# Fitting a nanobody to a bacterial helix-turn-helix protein

The target is a bacterial protein containing a cro/C1-type helix-turn-helix domain.

Target sequence: MARRANAAPEPEDPHGVSVHLDEVLADRGMTLTELADRVGVTVVNLSVLKNGRAKAVRFSTLTRICRVLECQPGDILRVD

Starting nanobody (VHH): EVQLVESGGGLVQAGGSLRLSCVASGITDDLDGVAWYRQPPGNERDWVATINPDKPAYADSVKGRFTVSRDNAKNTLYLQMNSLEPEDTATYYCWDLIEGIWGQGTLVTVSS

The predicted pose of the binder on its target:
């Protein structure tokens, strides 16, 4: 099977989704703790997401995050 | 099209108490995406409190004075406000973070 030669395989975490929550938080001047409080989730859950270690995120959590940060899912989650 | 209705606002003396209600309709599964915000006169909306089943959260300015609660049978979110200060004067809204819908608001005026 041929693959695109310029794809950048990443051996450590195969889900291929990069998380840019830190950039959005910085742009809004909001801490992770403030976001967790406003969204109604634990800081631990957000920290796992922020660090790219989450295997999944609930759509409802993603919506709440985006509402509070006034952004779109694509500002937080990208596929390079 | 309004699915969130706040009530319970009014004029109260500093040190007094009020309980606000937010009645939700049309999105009644769990209300876990609804929060209280307030807009002081001439200012932007400020977050007040978010209810979560086991861990409600509050803005620093209201901690220890305000308590959120929910009555699932009535699809109603409450905000109990104690030890009110003139700085608490604002229009209070509930906001559904999932649907992106604001209530119409209820005015609270705290006089000194």

The target site comprises two helical stretches, A36 to V39 and S60 to V68, and the loop G40 to T42. Numbering runs sequentially along each chain rather than following an antibody scheme. All structures and binding outcomes here are computed, not measured.

Initially, the binder's framework W47 and CDR2 residues T50, N52 and A57 cover target D37, R38 and G40. In CDR3, W95, L97 and I98 cover target S60, R64 and R67. Each trial edits the baseline, the best binder so far.

## Around the starting contacts

Suppose D30P, G33A and K55Y are introduced. What happens to predicted binding?

Prediction: It likely improves, and this becomes the baseline. Y55 hydrogen-bonds to target D37, where lysine has no lasting contact, and alanine's methyl rests against target R64, which glycine only grazes. Position 30 stays out of contact. Either new interaction could explain the gain.

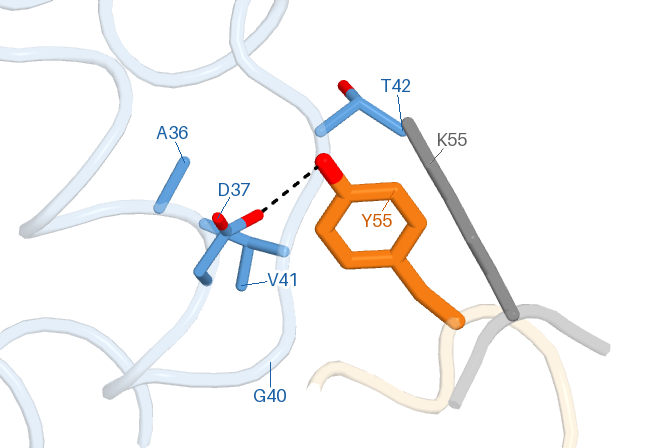
K55Y beside target D37 and G40 to T42, with the old side chain gray, the new orange and target residues blue. Here and below, any dashes link polar atoms that lie close in one sampled model; only those that persist from model to model count as bonds in the text.

Do P56T and E99R improve the modelled fit?

Prediction: Yes, binding improves, and both edits carry forward. The contacts do not explain why: position 56 remains off the target, position 99 still only brushes target R67, and binder N52 stops packing against target G40.

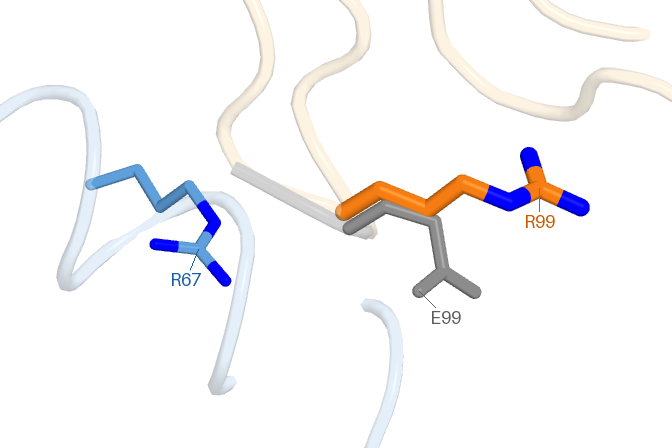
E99R beside target R67.

## CDR2 at the loop, CDR3 along the helix

Do D32N, T50A and Y55W make the nanobody bind better in the model?

Prediction: No, it binds far worse. In the baseline, T50 hydrogen-bonds to the backbone of target R38, while Y55 bonds to target D37 and lies against G40 and V41. The variant cannot be placed reliably, so disruption of these contacts is only an inference.

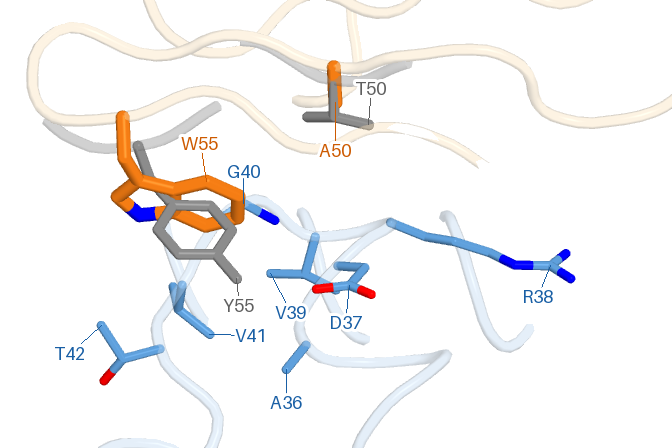
Y55W and T50A laid onto the baseline pose, near target A36 to T42.

Do Y55P, I98L and R99S reduce predicted affinity?

Prediction: Yes, they reduce it. Proline gives up all of tyrosine's contacts, and L98 packs against target T63 in place of R64. A new backbone hydrogen bond from S99 to target R67 apparently cannot compensate.

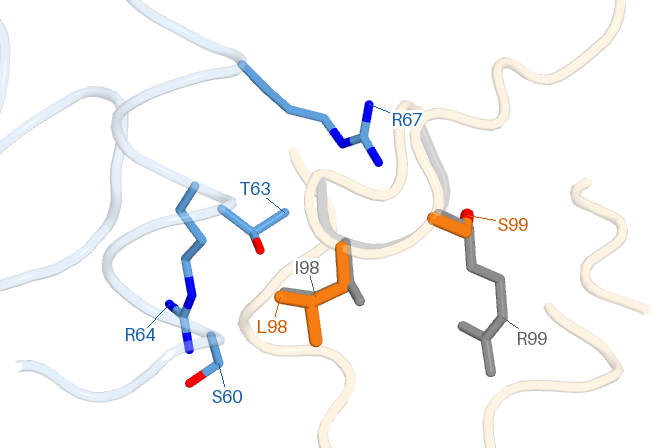
I98L and R99S near target S60, T63, R64 and R67.

Does the Y55I, L97M, G100K variant represent an improvement in computed binding?

Prediction: No, a regression. M97 keeps leucine's contacts and K100 leans on target R67. I55 covers the target loop but cannot hydrogen-bond to target D37. Losing tyrosine, or placing lysine beside a like-charged arginine, may be the cost.

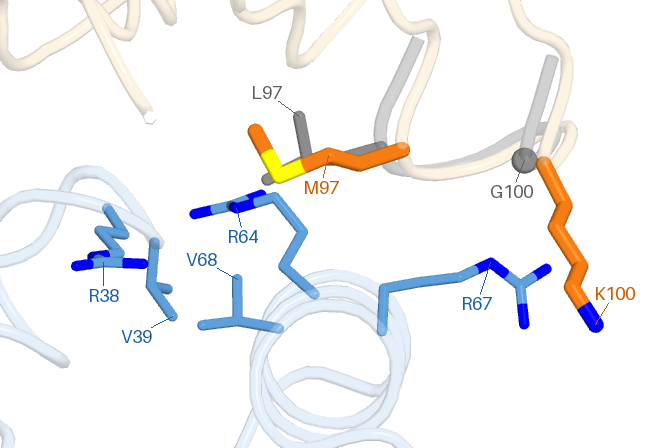
L97M and G100K near target R64, R67 and V68.

If the baseline acquires L97F, R99K and G100N, which way does predicted binding move?

Prediction: Downward, most likely. The larger F97 additionally reaches target R38 and V39, N100 settles against target R67, and position 99 stays marginal. However, binder I98 loses target R64, suggesting that extra bulk can displace a neighbor.

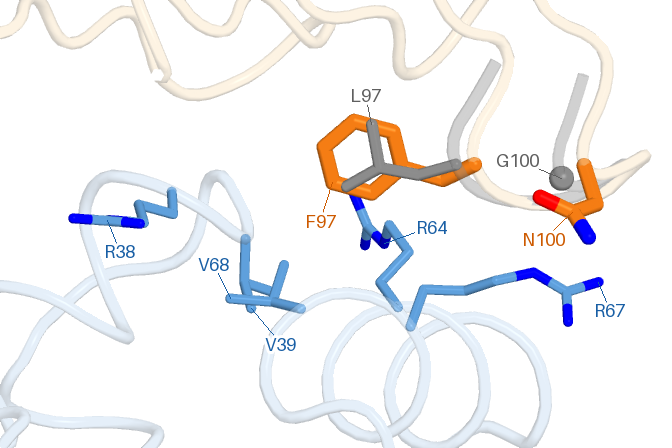
L97F and G100N near target R38, V39, R64 and R67.

Suppose T50S, Y55D and G100Q are introduced. What happens to modelled binding?

Prediction: It probably weakens sharply. No dependable pose emerges. Aspartate at 55 would replace a ring with negative charge near the target's acidic D37, a plausible but unisolated cause.

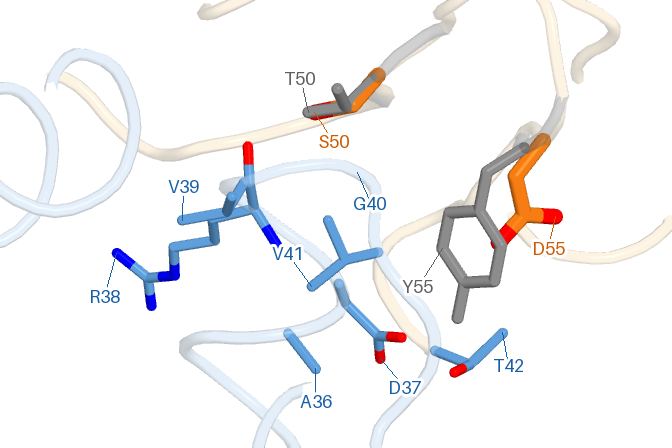
Y55D and T50S laid onto the baseline pose, near target A36 to T42.

Do D32E, T50D and Y55W improve predicted complementarity?

Prediction: No, binding worsens greatly. The nanobody adopts a different pose: E32 touches target V44, D50 forms a salt bridge with target R53, and W55 lies against target V48, A54 and K55 while bonding to the R53 backbone. These contacts apparently make poor substitutes for the original CDR2 grip.

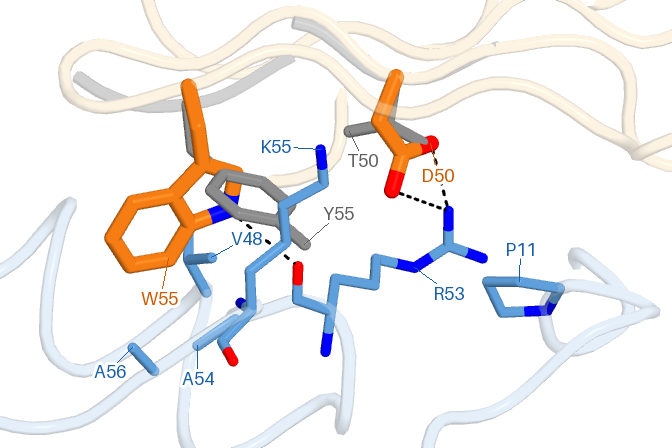
Y55W and T50D near target V48 and R53 to A56, with the old binder laid onto the new pose.

Do A33P, Y55N and L97F strengthen computed binding?

Prediction: No, the variant binds far worse. P33 and F97 retain contact with target R64, F97 adds target V68, and binder N52 regains packing against target G40. Yet N55 only skims target D37 and V41, so losing tyrosine's broad surface may contribute.

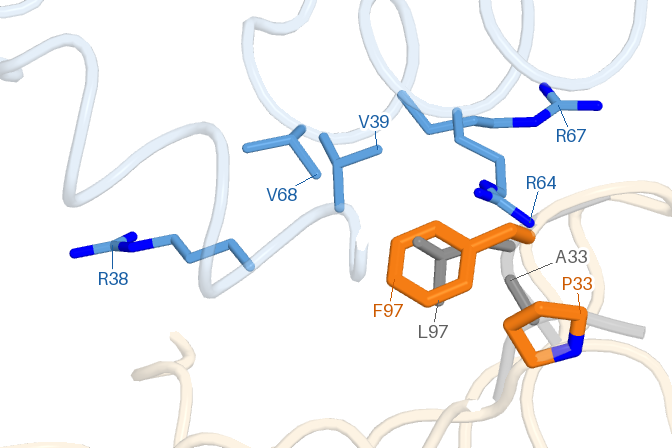
L97F and A33P near target R64, R67 and V68.

Do T50K, Y55P and I98L reduce expected affinity?

Prediction: Yes, greatly. K50 stretches across target R38 to G40 without threonine's hydrogen bond, P55 loses contact, and L98 again trades target R64 for T63. Binder W47 also leaves target D37, and binder N52 loses its bond to target G40. This loosening seems to outweigh gains such as a salt bridge from binder D32 to target R64.

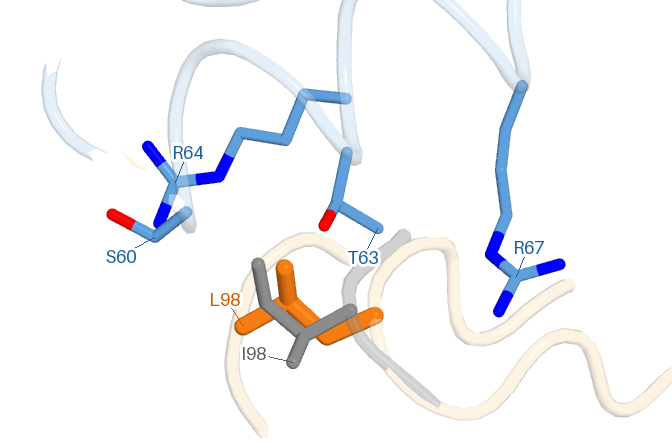
I98L near target S60, T63, R64 and R67.

Is the Y55F, A57T, I98D variant an improvement in predicted binding?

Prediction: No, it is about level, and the baseline stays. F55 keeps a ring on the target loop but loses the bond to target D37, whose backbone now bonds to T57. D98 exchanges isoleucine's packing for a salt bridge with target R64, which binder D32 also engages. Gains and losses may cancel.

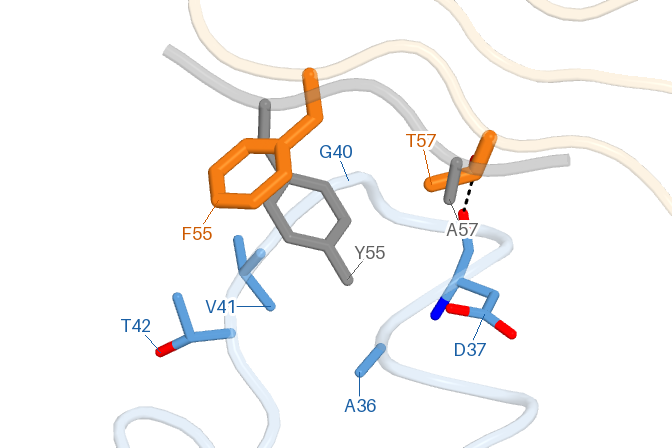
Y55F and A57T near target D37 and G40 to T42.

If the baseline takes on A33D, L97E and G100S, where does modelled binding go?

Prediction: Far downward, most likely. No trustworthy pose results. Acids might seem suited to target R64, but A33 and L97 meet it through nonpolar packing, and burying charges there may be costly.

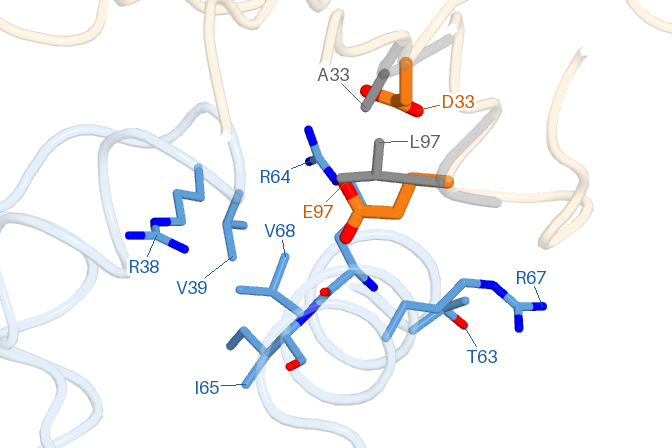
L97E and A33D laid onto the baseline pose, near target V39, R64 and R67.

Suppose Y55V, A57I and I98G are introduced. What happens to computed binding?

Prediction: It probably weakens. V55 reaches only target G40, I57 keeps alanine's contact with target D37, and G98 retains just the backbone bond to target R67. Lost packing at 55 and 98 plausibly outweighs a new salt bridge between binder D32 and target R64.

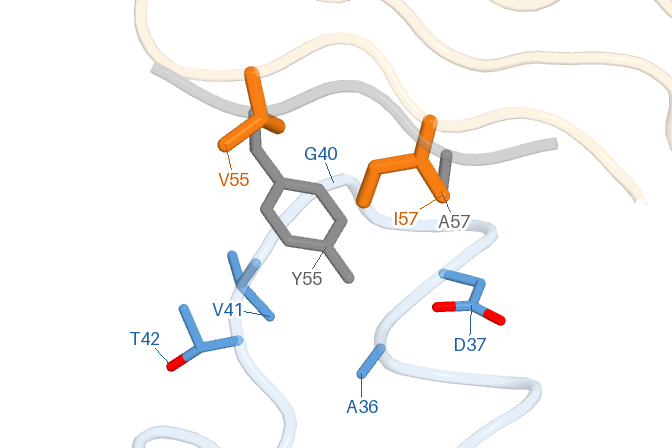
Y55V and A57I near target D37 and G40 to T42.

## CDR1 and the neighboring loops

Do D29E, D32E and P53G improve the modelled fit?

Prediction: Yes, binding improves, and this becomes the baseline. None of these positions holds a steady contact before or after. Instead, binder N52 regains packing against target G40, and Y55 adds a hydrogen bond to the backbone of target V41. Glycine may let CDR2 settle closer, though no variant isolates it.

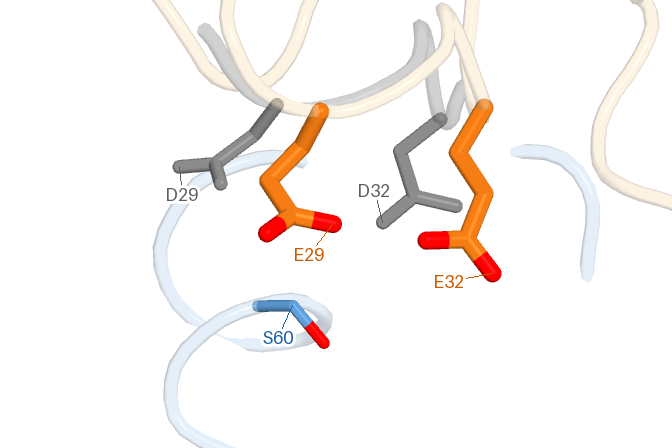
D32E and D29E shown with target S60.

Do T50R and Y55M make the nanobody bind better in the model?

Prediction: No, it binds far worse. R50 reaches further than threonine, bonding to the backbones of target D37 and R38. But M55 keeps none of tyrosine's contacts, and binder N52 lets go of target G40. The long arginine may crowd its neighbors off the loop.

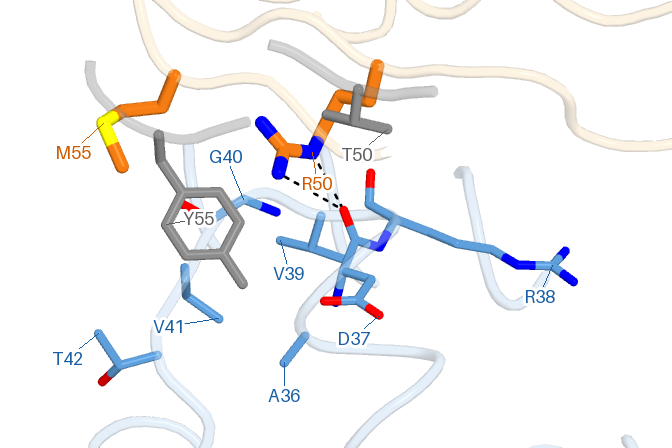
T50R and Y55M near target A36 to T42.

Do N52D, Y55R and I98D reduce predicted affinity?

Prediction: Yes, by a large margin. D52 and D98 both form salt bridges with target R64, and binder L97 gains target V39. However, D52 abandons target G40, and R55 touches the loop without tyrosine's hydrogen bonds. Charge pairing seems unable to replace that close fit.

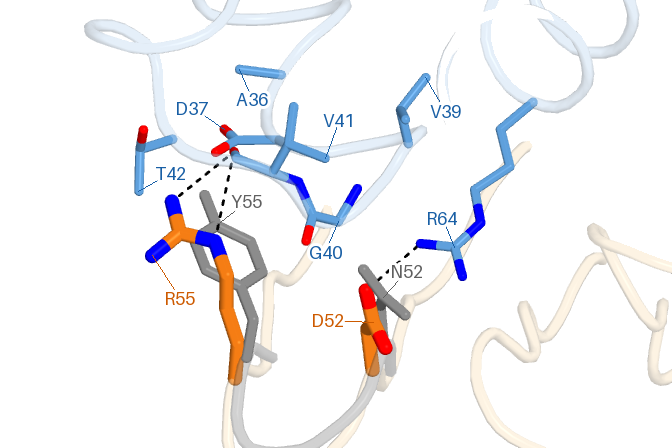
Y55R and N52D near target D37, G40, V41 and R64.

Does the A33P, T50S, W95F variant represent an improvement in computed binding?

Prediction: No, a large regression. The positions keep their respective partners, target R64, R38 and R67, so the contacts offer no explanation. Proline's backbone constraint or the smaller side chains at 50 and 95 might matter.

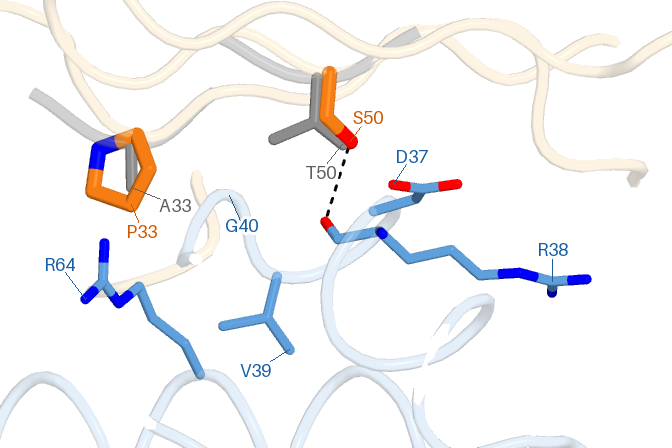
T50S and A33P near target D37 to G40 and R64.

If the baseline acquires A33Y, W95Q and G100Y, which way does predicted binding move?

Prediction: Steeply downward, most likely. Y33 adds a bond to the backbone of target V39, and Y100 rests on target R67. Meanwhile Q95 loses tryptophan's contact with R67, binder L97 loses its backbone bond there, and Y55 leaves target V41. The added rings may disturb both halves of the interface.

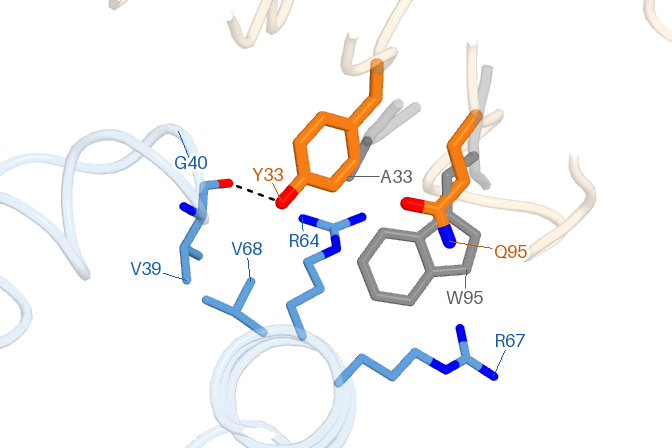
A33Y and W95Q near target V39, R64 and R67.

## The whole interface

The best design carries D29E, D30P, D32E, G33A, P53G, K55Y, P56T and E99R. It is predicted to bind far better than the start, with a confidently modelled interface.

Its sequence: EVQLVESGGGLVQAGGSLRLSCVASGITEPLEAVAWYRQPPGNERDWVATINGDYTAYADSVKGRFTVSRDNAKNTLYLQMNSLEPEDTATYYCWDLIRGIWGQGTLVTVSS

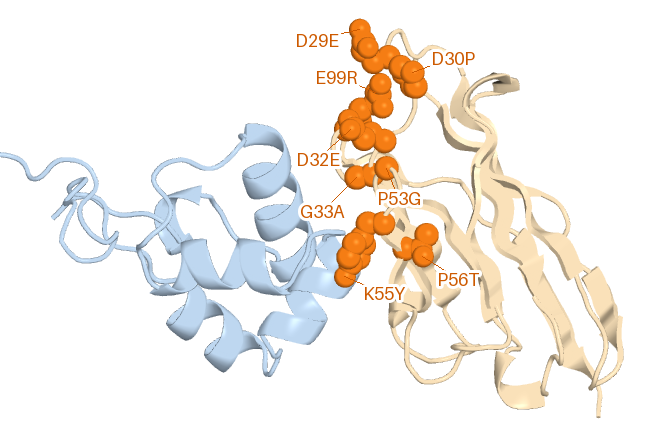
The whole complex, with the target pale blue, the binder pale orange and side chains that differ from the start as orange spheres.

What does this target want? Since edits always come in groups, preferences at single positions are inferences.

In CDR2, the predictions favor compact hydrogen-bonding side chains facing the target backbone: T50 at target R38 and N52 at target G40, with binder W47 and A57 against target D37. They favor tyrosine at 55, which covers the target loop and bonds to target D37 and V41. Only phenylalanine replaces it without a predicted loss, and then alongside other edits.

Along the target's S60 to V68 helix, they favor nonpolar packing: small A33 and aliphatic L97 and I98 against target R64, and aromatic W95 against target R67, which also bonds to the CDR3 backbone.

The predictions argue against replacing T50, putting proline, charge or bulk at 33, and giving up the loop contacts for salt bridges. Changes just outside the contacts look more promising, provided these side chains stay in place.